# Reading the interface between a minibinder and a DUF6265 protein

The starting design is a helical minibinder of 84 residues, set against a strand-rich face of a bacterial DUF6265 domain-containing protein.

Target sequence: MRALFFVFLLNCAWLSAQDTLQLQEGQYPPKGNLEQVSWITGHWQGEVFGGISEEIWSAPDGDSMMFVFRLVNEGKVTFYEIGHMREIDNTLLMQLKHFDGNLKGWESKDETVDFKLVKIEANKVYFEGITYELISENEMHVYVLVEGKEVLFKYRKS

Starting binder: MAMPRAFERMSEAEFREFLRTINSFFPQSFQLIGEKDPDAPPETKRLFKRILFYIAALAQDPEGPTDAELDRLVDLIDEWLARQ

Modelled complex:
Amino acid sequence: MRALFFVFLLNCAWLSAQDTLQLQEGQYPPKGNLEQVSWITGHWQGEVFGGISEEIWSAPDGDSMMFVFRLVNEGKVTFYEIGHMREIDNTLLMQLKHFDGNLKGWESKDETVDFKLVKIEANKVYFEGITYELISENEMHVYVLVEGKEVLFKYRKS
Amino acid sequence: MAMPRAFERMSEAEFREFLRTINSFFPQSFQLIGEKDPDAPPETKRLFKRILFYIAALAQDPEGPTDAELDRLVDLIDEWLARQ
């Protein structure tokens, strides 16, 4: 009994090391609405990749919270992401496109990069491979899954 | 235990310094793709972003990359090179 308990505790600690999730095969996105994630609203700034990253999120309106991401290095825009979290089919979907610093887009006219909702908690929302977590009133973390590892964006409200 | 393929090209210390160097010049790599190959397919541009984000994730880990993570990085770079 005690040996099995210690083995489970070690495995639970290992599993708690990642902050991103995926939908399992056959799993559908859970119900969700933008009011559950409205704490994301605001102007957020952090340091990553040797530069300044920013995310600006609107309050919910029109079944949408629109956003922009901008990375600036050495006084120049490296790239943008423009998109939204939207309410659709009683769940949430995050959709975005990428742009160069001159606002020339990467994706085709009708193409988006989509992230389905996986889970909502009081101060943490999981989309497939991207998670937003409110740490405190003025601190938010964003976790981005890449090849089984996570990039961490530590934002402060500006 | 087999050595990661990255170390067939350079020492472990050299490769870890390479990761730190690339992470410090990350934005120039994005600009090169946008400016040097504007006709690249969207999926090729996203693959390059994925490579650079993976390098950044490996560089953020104070324990450094595992052998499996280094092998995965080599696989991604080989995939990107095959699209050139």

Helix 3 of the binder makes most of the contacts. Its Phe53 sits among the target's Phe49, Phe79, Val146, Val151 and Phe153, while its Lys49 pairs with the target's Glu81. Helix 2 lies beside target residues Thr78 and Trp106, and helix 4 forms salt bridges with the target's Glu147 and Lys149.

Every structure and binding outcome here comes from computation rather than experiment. Each variant is compared with the working design, the best one up to that point.

## F30Q

What happens when Phe30, in binder helix 2, becomes glutamine?

Prediction: F30Q is expected to reduce affinity. The phenyl ring rests against the target's Thr78, Phe79 and Trp106, whereas glutamine reaches only Thr78. Binder Lys49 also loses its hydrogen bond to target His98. A polar amide is probably a poor replacement beside these aromatic rings, and Phe30 stays.

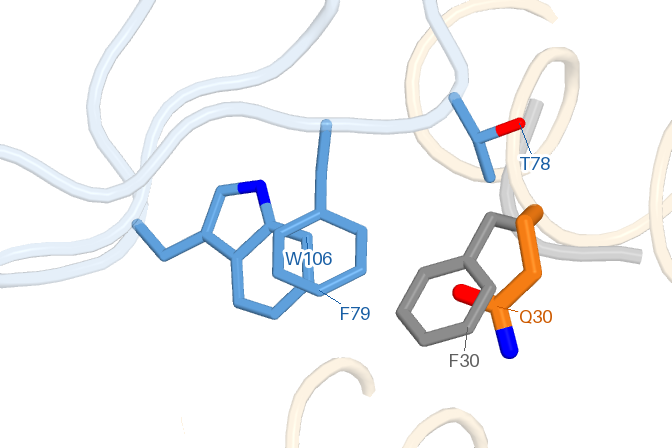
F30Q beside target Thr78, Phe79 and Trp106, with the old side chain gray, the new one orange and target residues blue. These views use one predicted model apiece and draw its polar contacts as dashes; the description keeps to bonds found in a majority of the models.

## A56L

How does leucine fare in place of Ala56 in binder helix 3?

Prediction: Affinity is expected to fall. Both side chains touch target Phe49, but with leucine the pose shifts. Binder Phe53 trades target Phe49 for His98, and binder Glu35 approaches the like-charged target Asp100. The extra bulk seems to push the helix out of place, so alanine is kept.

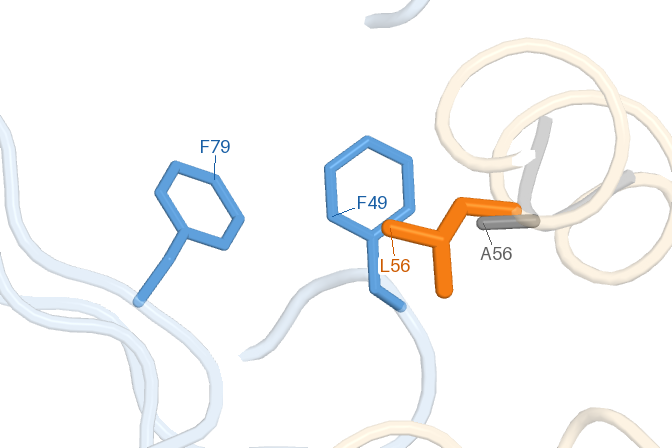
A56L near target Phe49 and Phe79, with the old binder superimposed on the new pose.

## L58E

Binder Leu58, in helix 3, lies against target Lys149. What does glutamate do here?

Prediction: The mutation is expected to reduce affinity. Glutamate keeps the contact and adds a salt bridge, so the contacts alone do not explain the loss. Binder Asp61 and Glu69 already pair with that lysine, and another acid may not repay the loss of leucine's hydrophobic shape. Leu58 remains.

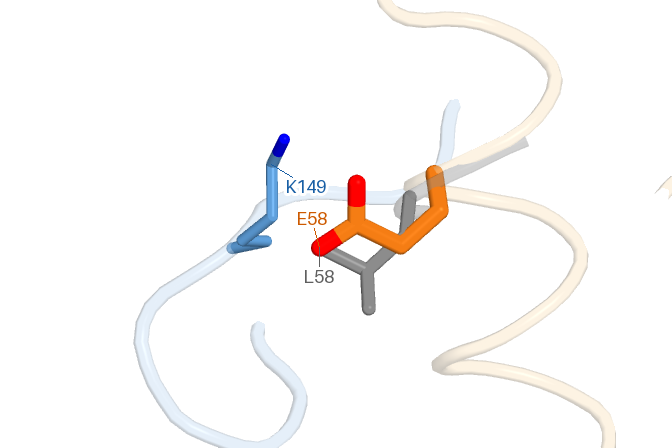
L58E next to target Lys149.

## K49W

What follows from exchanging Lys49, in binder helix 3, for tryptophan?

Prediction: Affinity is expected to stay about the same. Lysine's salt bridge to target Glu81 and hydrogen bond to His98 disappear. Tryptophan still meets the target's Phe79 and Trp106 and adds Val144 and Val146. New nonpolar contact plausibly offsets the lost polar bonds, and the working design keeps lysine.

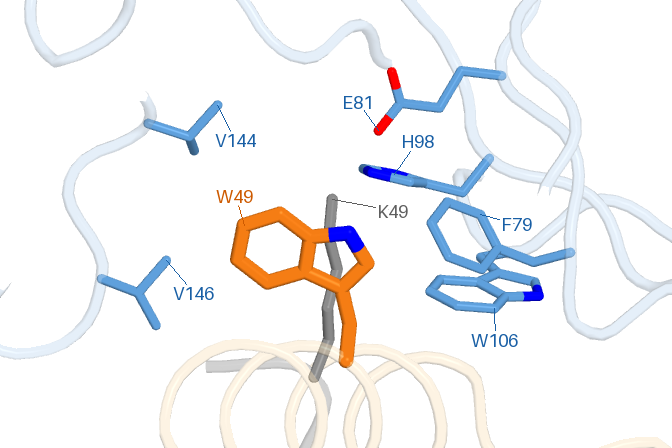
K49W among target Phe79, Glu81, His98, Trp106, Val144 and Val146.

## L58S

And if binder Leu58 becomes serine?

Prediction: L58S is expected to reduce affinity sharply. Leucine leans on target Lys149, but the serine variant has no reliable modelled pose from which to read contacts. Leucine may support the binder's own helical packing as well as the interface. It is retained.

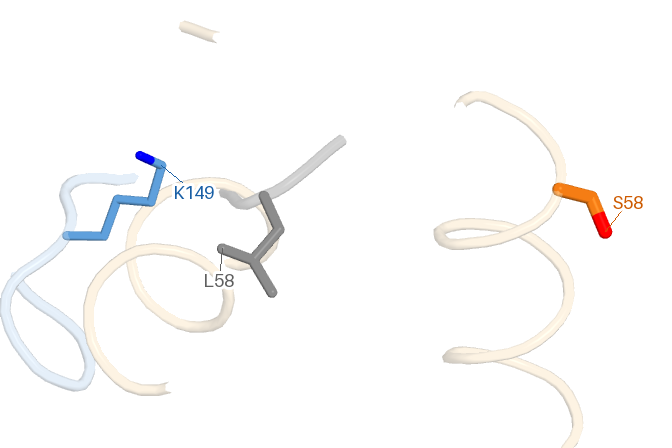
L58S near target Lys149, with the variant overlaid on the earlier design's pose.

## R50K

Does it matter whether position 50, in binder helix 3, carries arginine or lysine?

Prediction: R50K is expected to enhance affinity. Lysine preserves the salt bridge to target Glu147 and gives up arginine's contact with Val146, while binder Gln60 gains contact with target Leu152. The slimmer side chain may let the helix settle better, though the contacts do not establish that. Lys50 joins the working design.

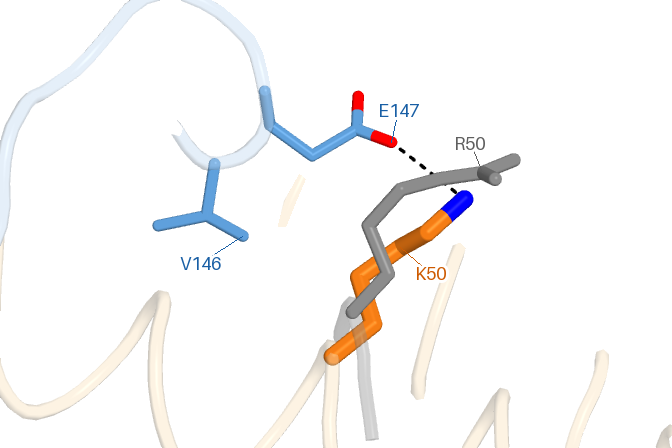
R50K beside target Val146 and Glu147.

## Q31H, G34F and P42I

What comes of combining Q31H and G34F in binder helix 2 with P42I in helix 3?

Prediction: Little change in affinity is expected. Where Gln31 only grazes the target, histidine lies against Lys76, Val77 and Thr78 and hydrogen-bonds to the Val77 backbone. Gly34 brushes target Asp100, but phenylalanine finds no lasting partner. Isoleucine meets target Trp106 as proline does. The individual effects cannot be separated, and none of these mutations is carried forward.

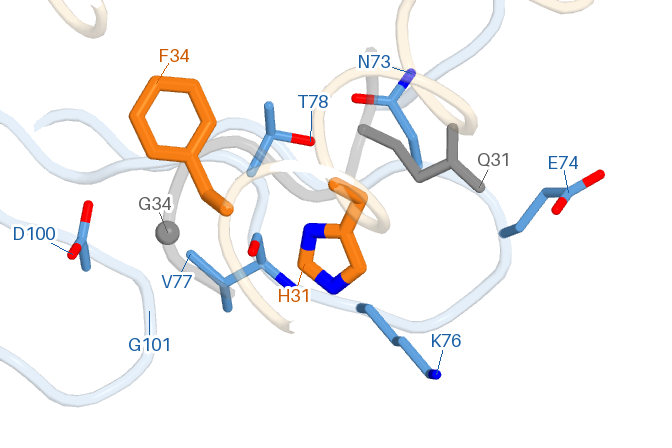
Q31H and G34F near target Asn73, Lys76, Val77, Thr78 and Asp100.

## F30I

What does isoleucine do in place of binder Phe30?

Prediction: A large drop in affinity is expected. In the current working design, Phe30 only skims target Thr78. Isoleucine contacts both Thr78 and Trp106, but the pose moves: binder Pro42 and Lys45 leave target Trp106, and Lys45 loses its salt bridge to Asp100. Taken with F30Q, this suggests that the flat ring helps position the helices. Phe30 stays.

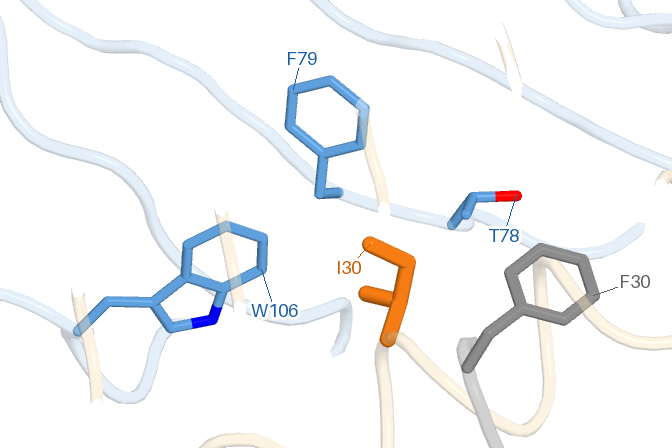
F30I by target Thr78, Phe79 and Trp106, with the old binder aligned to the new pose.

## Q28R, G34L and R46Y

How does the binder respond to Q28R and G34L in helix 2, together with R46Y in helix 3?

Prediction: Together they are expected to enhance affinity. Tyr46 gives up arginine's salt bridges to target Glu107 and Glu111, but keeps the Trp106 contact and both touches and hydrogen-bonds to Glu107. Leu34 rests on target Asp100, which glycine hardly reaches. Arg28 replaces a glutamine with no regular partner and sits near target Lys76, a potentially repulsive pairing. No single mutation can take the credit, and all three enter the working design.

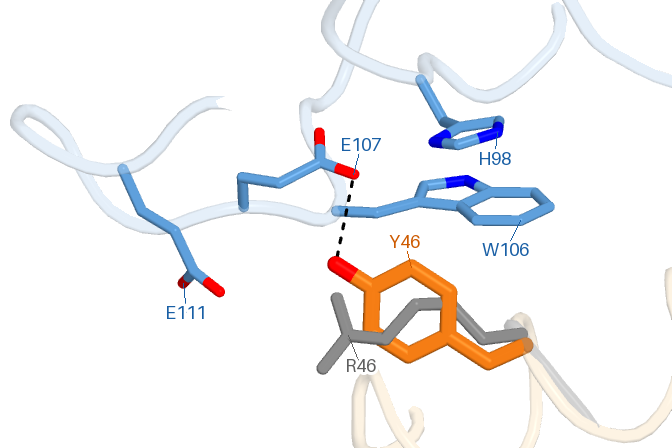
R46Y with target His98, Trp106, Glu107 and Glu111.

## L34N

What if the binder's new Leu34 becomes asparagine?

Prediction: L34N is expected to reduce affinity greatly. Asparagine hydrogen-bonds to target Asp100 where leucine presses against it, and the binder shifts. Binder Asn23 loses target Phe49, and binder Gln31 loses its hydrogen bond to the backbone of target Asn73. Leucine's fit appears to hold helix 2 in place better than the new bond does, so it is kept.

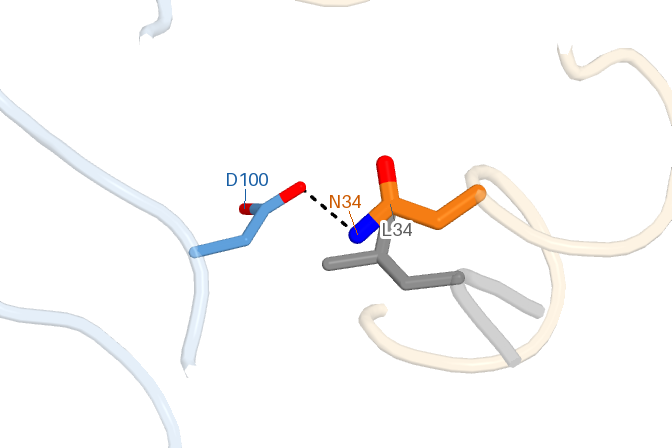
L34N next to target Asp100.

## A57E

What is the effect of glutamate at Ala57 in binder helix 3?

Prediction: Affinity is expected to fall steeply. Like alanine, glutamate touches target Lys149 and Val151, and it gains no salt bridge. Binder Asn23 and Leu52 lose target Phe49, and binder Phe53 loses target Val144. A longer, charged side chain probably keeps the helix from lying close. Ala57 remains.

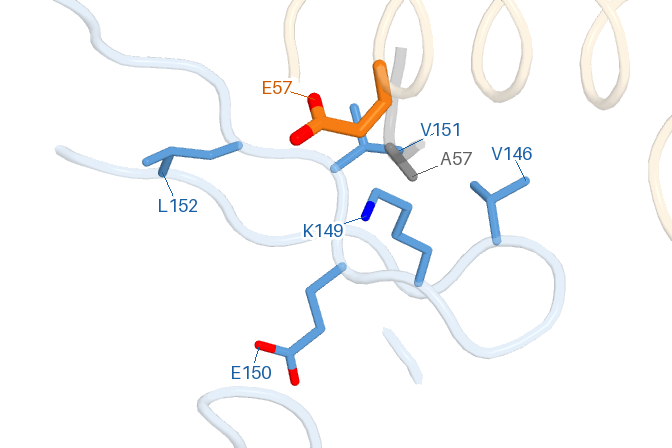
A57E among target Val146, Lys149, Glu150, Val151 and Leu152.

## L58Y

How does tyrosine compare with leucine at binder position 58?

Prediction: Tyrosine is expected to reduce affinity by a wide margin. It still meets target Lys149, and binder Leu76 loses contact with target Glu147, which seems too little to explain the drop. Since acidic, small and aromatic replacements all fare worse, the position appears to suit leucine's size and hydrophobic shape. Leu58 stays.

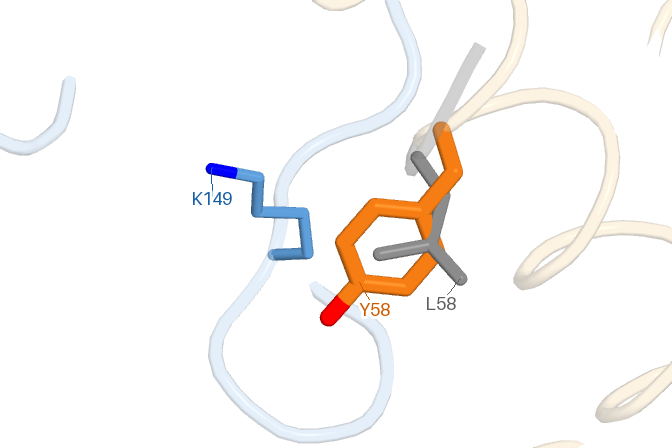
L58Y against target Lys149.

## F53I

What happens when binder Phe53, in the middle of helix 3, becomes isoleucine?

Prediction: A severe loss of affinity is expected. In the working design, the ring contacts the target's Phe49, Phe79, Val144, Val146, Val151 and Phe153. With isoleucine, no dependable pose emerges. Its branch next to the backbone may fit this pocket poorly or strain the helix. Phenylalanine is retained.

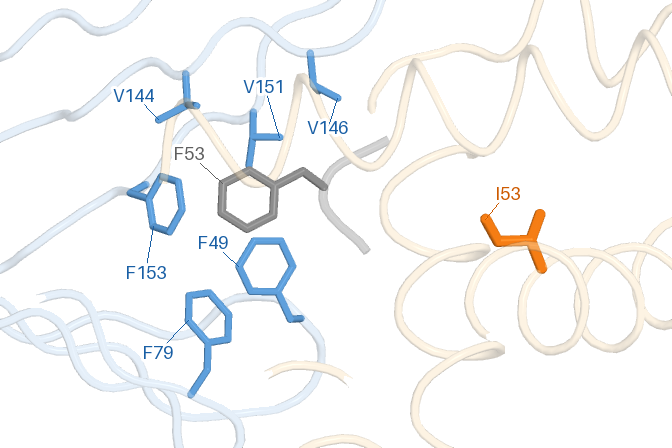
F53I among target Phe49, Phe79, Val144, Val146, Val151 and Phe153, with the variant placed on the earlier design's pose.

## N23L

What does leucine do in place of Asn23 in binder helix 2?

Prediction: This mutation is expected to enhance affinity. Both residues lie against target Phe49, and a hydrocarbon side chain probably suits that ring better than an amide does. Elsewhere, binder Lys45 gains packing against target Asp100, while binder Leu76 leaves target Glu147. Leu23 becomes part of the working design.

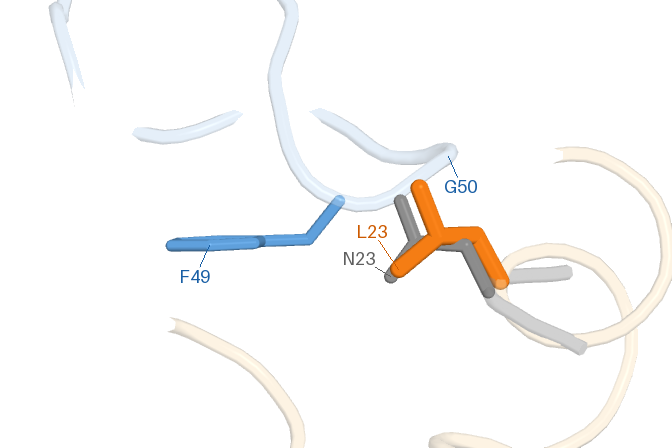
N23L beside target Phe49 and Gly50.

## F53L

And what of leucine at binder Phe53?

Prediction: F53L is expected to leave affinity essentially unchanged. Leucine keeps the ring's partners except target Phe79, which binder Phe48 now touches, while binder Ala57 loses target Val151. The contrast with isoleucine suggests that shape matters more here than aromaticity. The working design keeps Phe53.

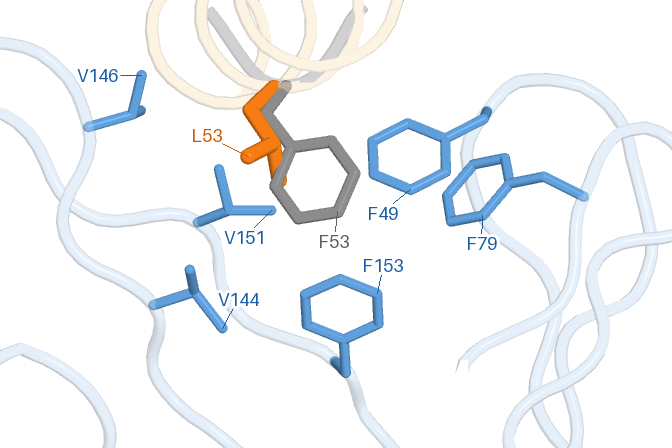
F53L among target Phe49, Phe79, Val144, Val146, Val151 and Phe153.

## The resulting design

The best design carries N23L, Q28R, G34L, R46Y and R50K. It is predicted to bind far more strongly than the starting design, and its interface is modelled with confidence.

Final binder: MAMPRAFERMSEAEFREFLRTILSFFPRSFQLILEKDPDAPPETKYLFKKILFYIAALAQDPEGPTDAELDRLVDLIDEWLARQ

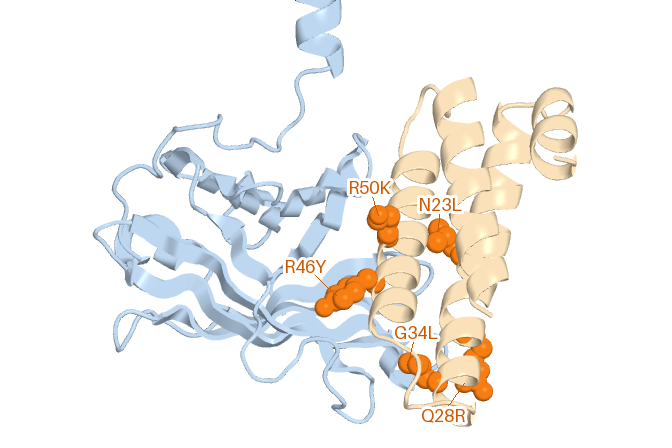
The whole final complex, with the target pale blue, the binder pale orange and side chains that differ from the start as orange spheres.

## What this target wants

The predictions favor a hydrophobic center, with phenylalanine or leucine at binder position 53 filling the target's patch of phenylalanines and valines. Around it, they favor alanine at binder positions 56 and 57, leucine at 58 and phenylalanine at 30. Leucine is also preferred to asparagine at binder position 23, against target Phe49, and at 34, against target Asp100.

Charged partners surround this center. Binder Lys50, preferred to arginine, joins Arg72 at target Glu147, while binder Asp61 and Glu69 meet target Lys149. Binder position 49 accepts either lysine, paired with target Glu81, or tryptophan. Binder Tyr46 suits the model beside target Trp106 and Glu107, though its benefit is seen only in combination.

The predictions argue against added bulk at binder positions 56 and 57, isoleucine at 30 or 53, and trading a well-fitted hydrophobic side chain for a polar one, even when the trade offers a new salt bridge or hydrogen bond.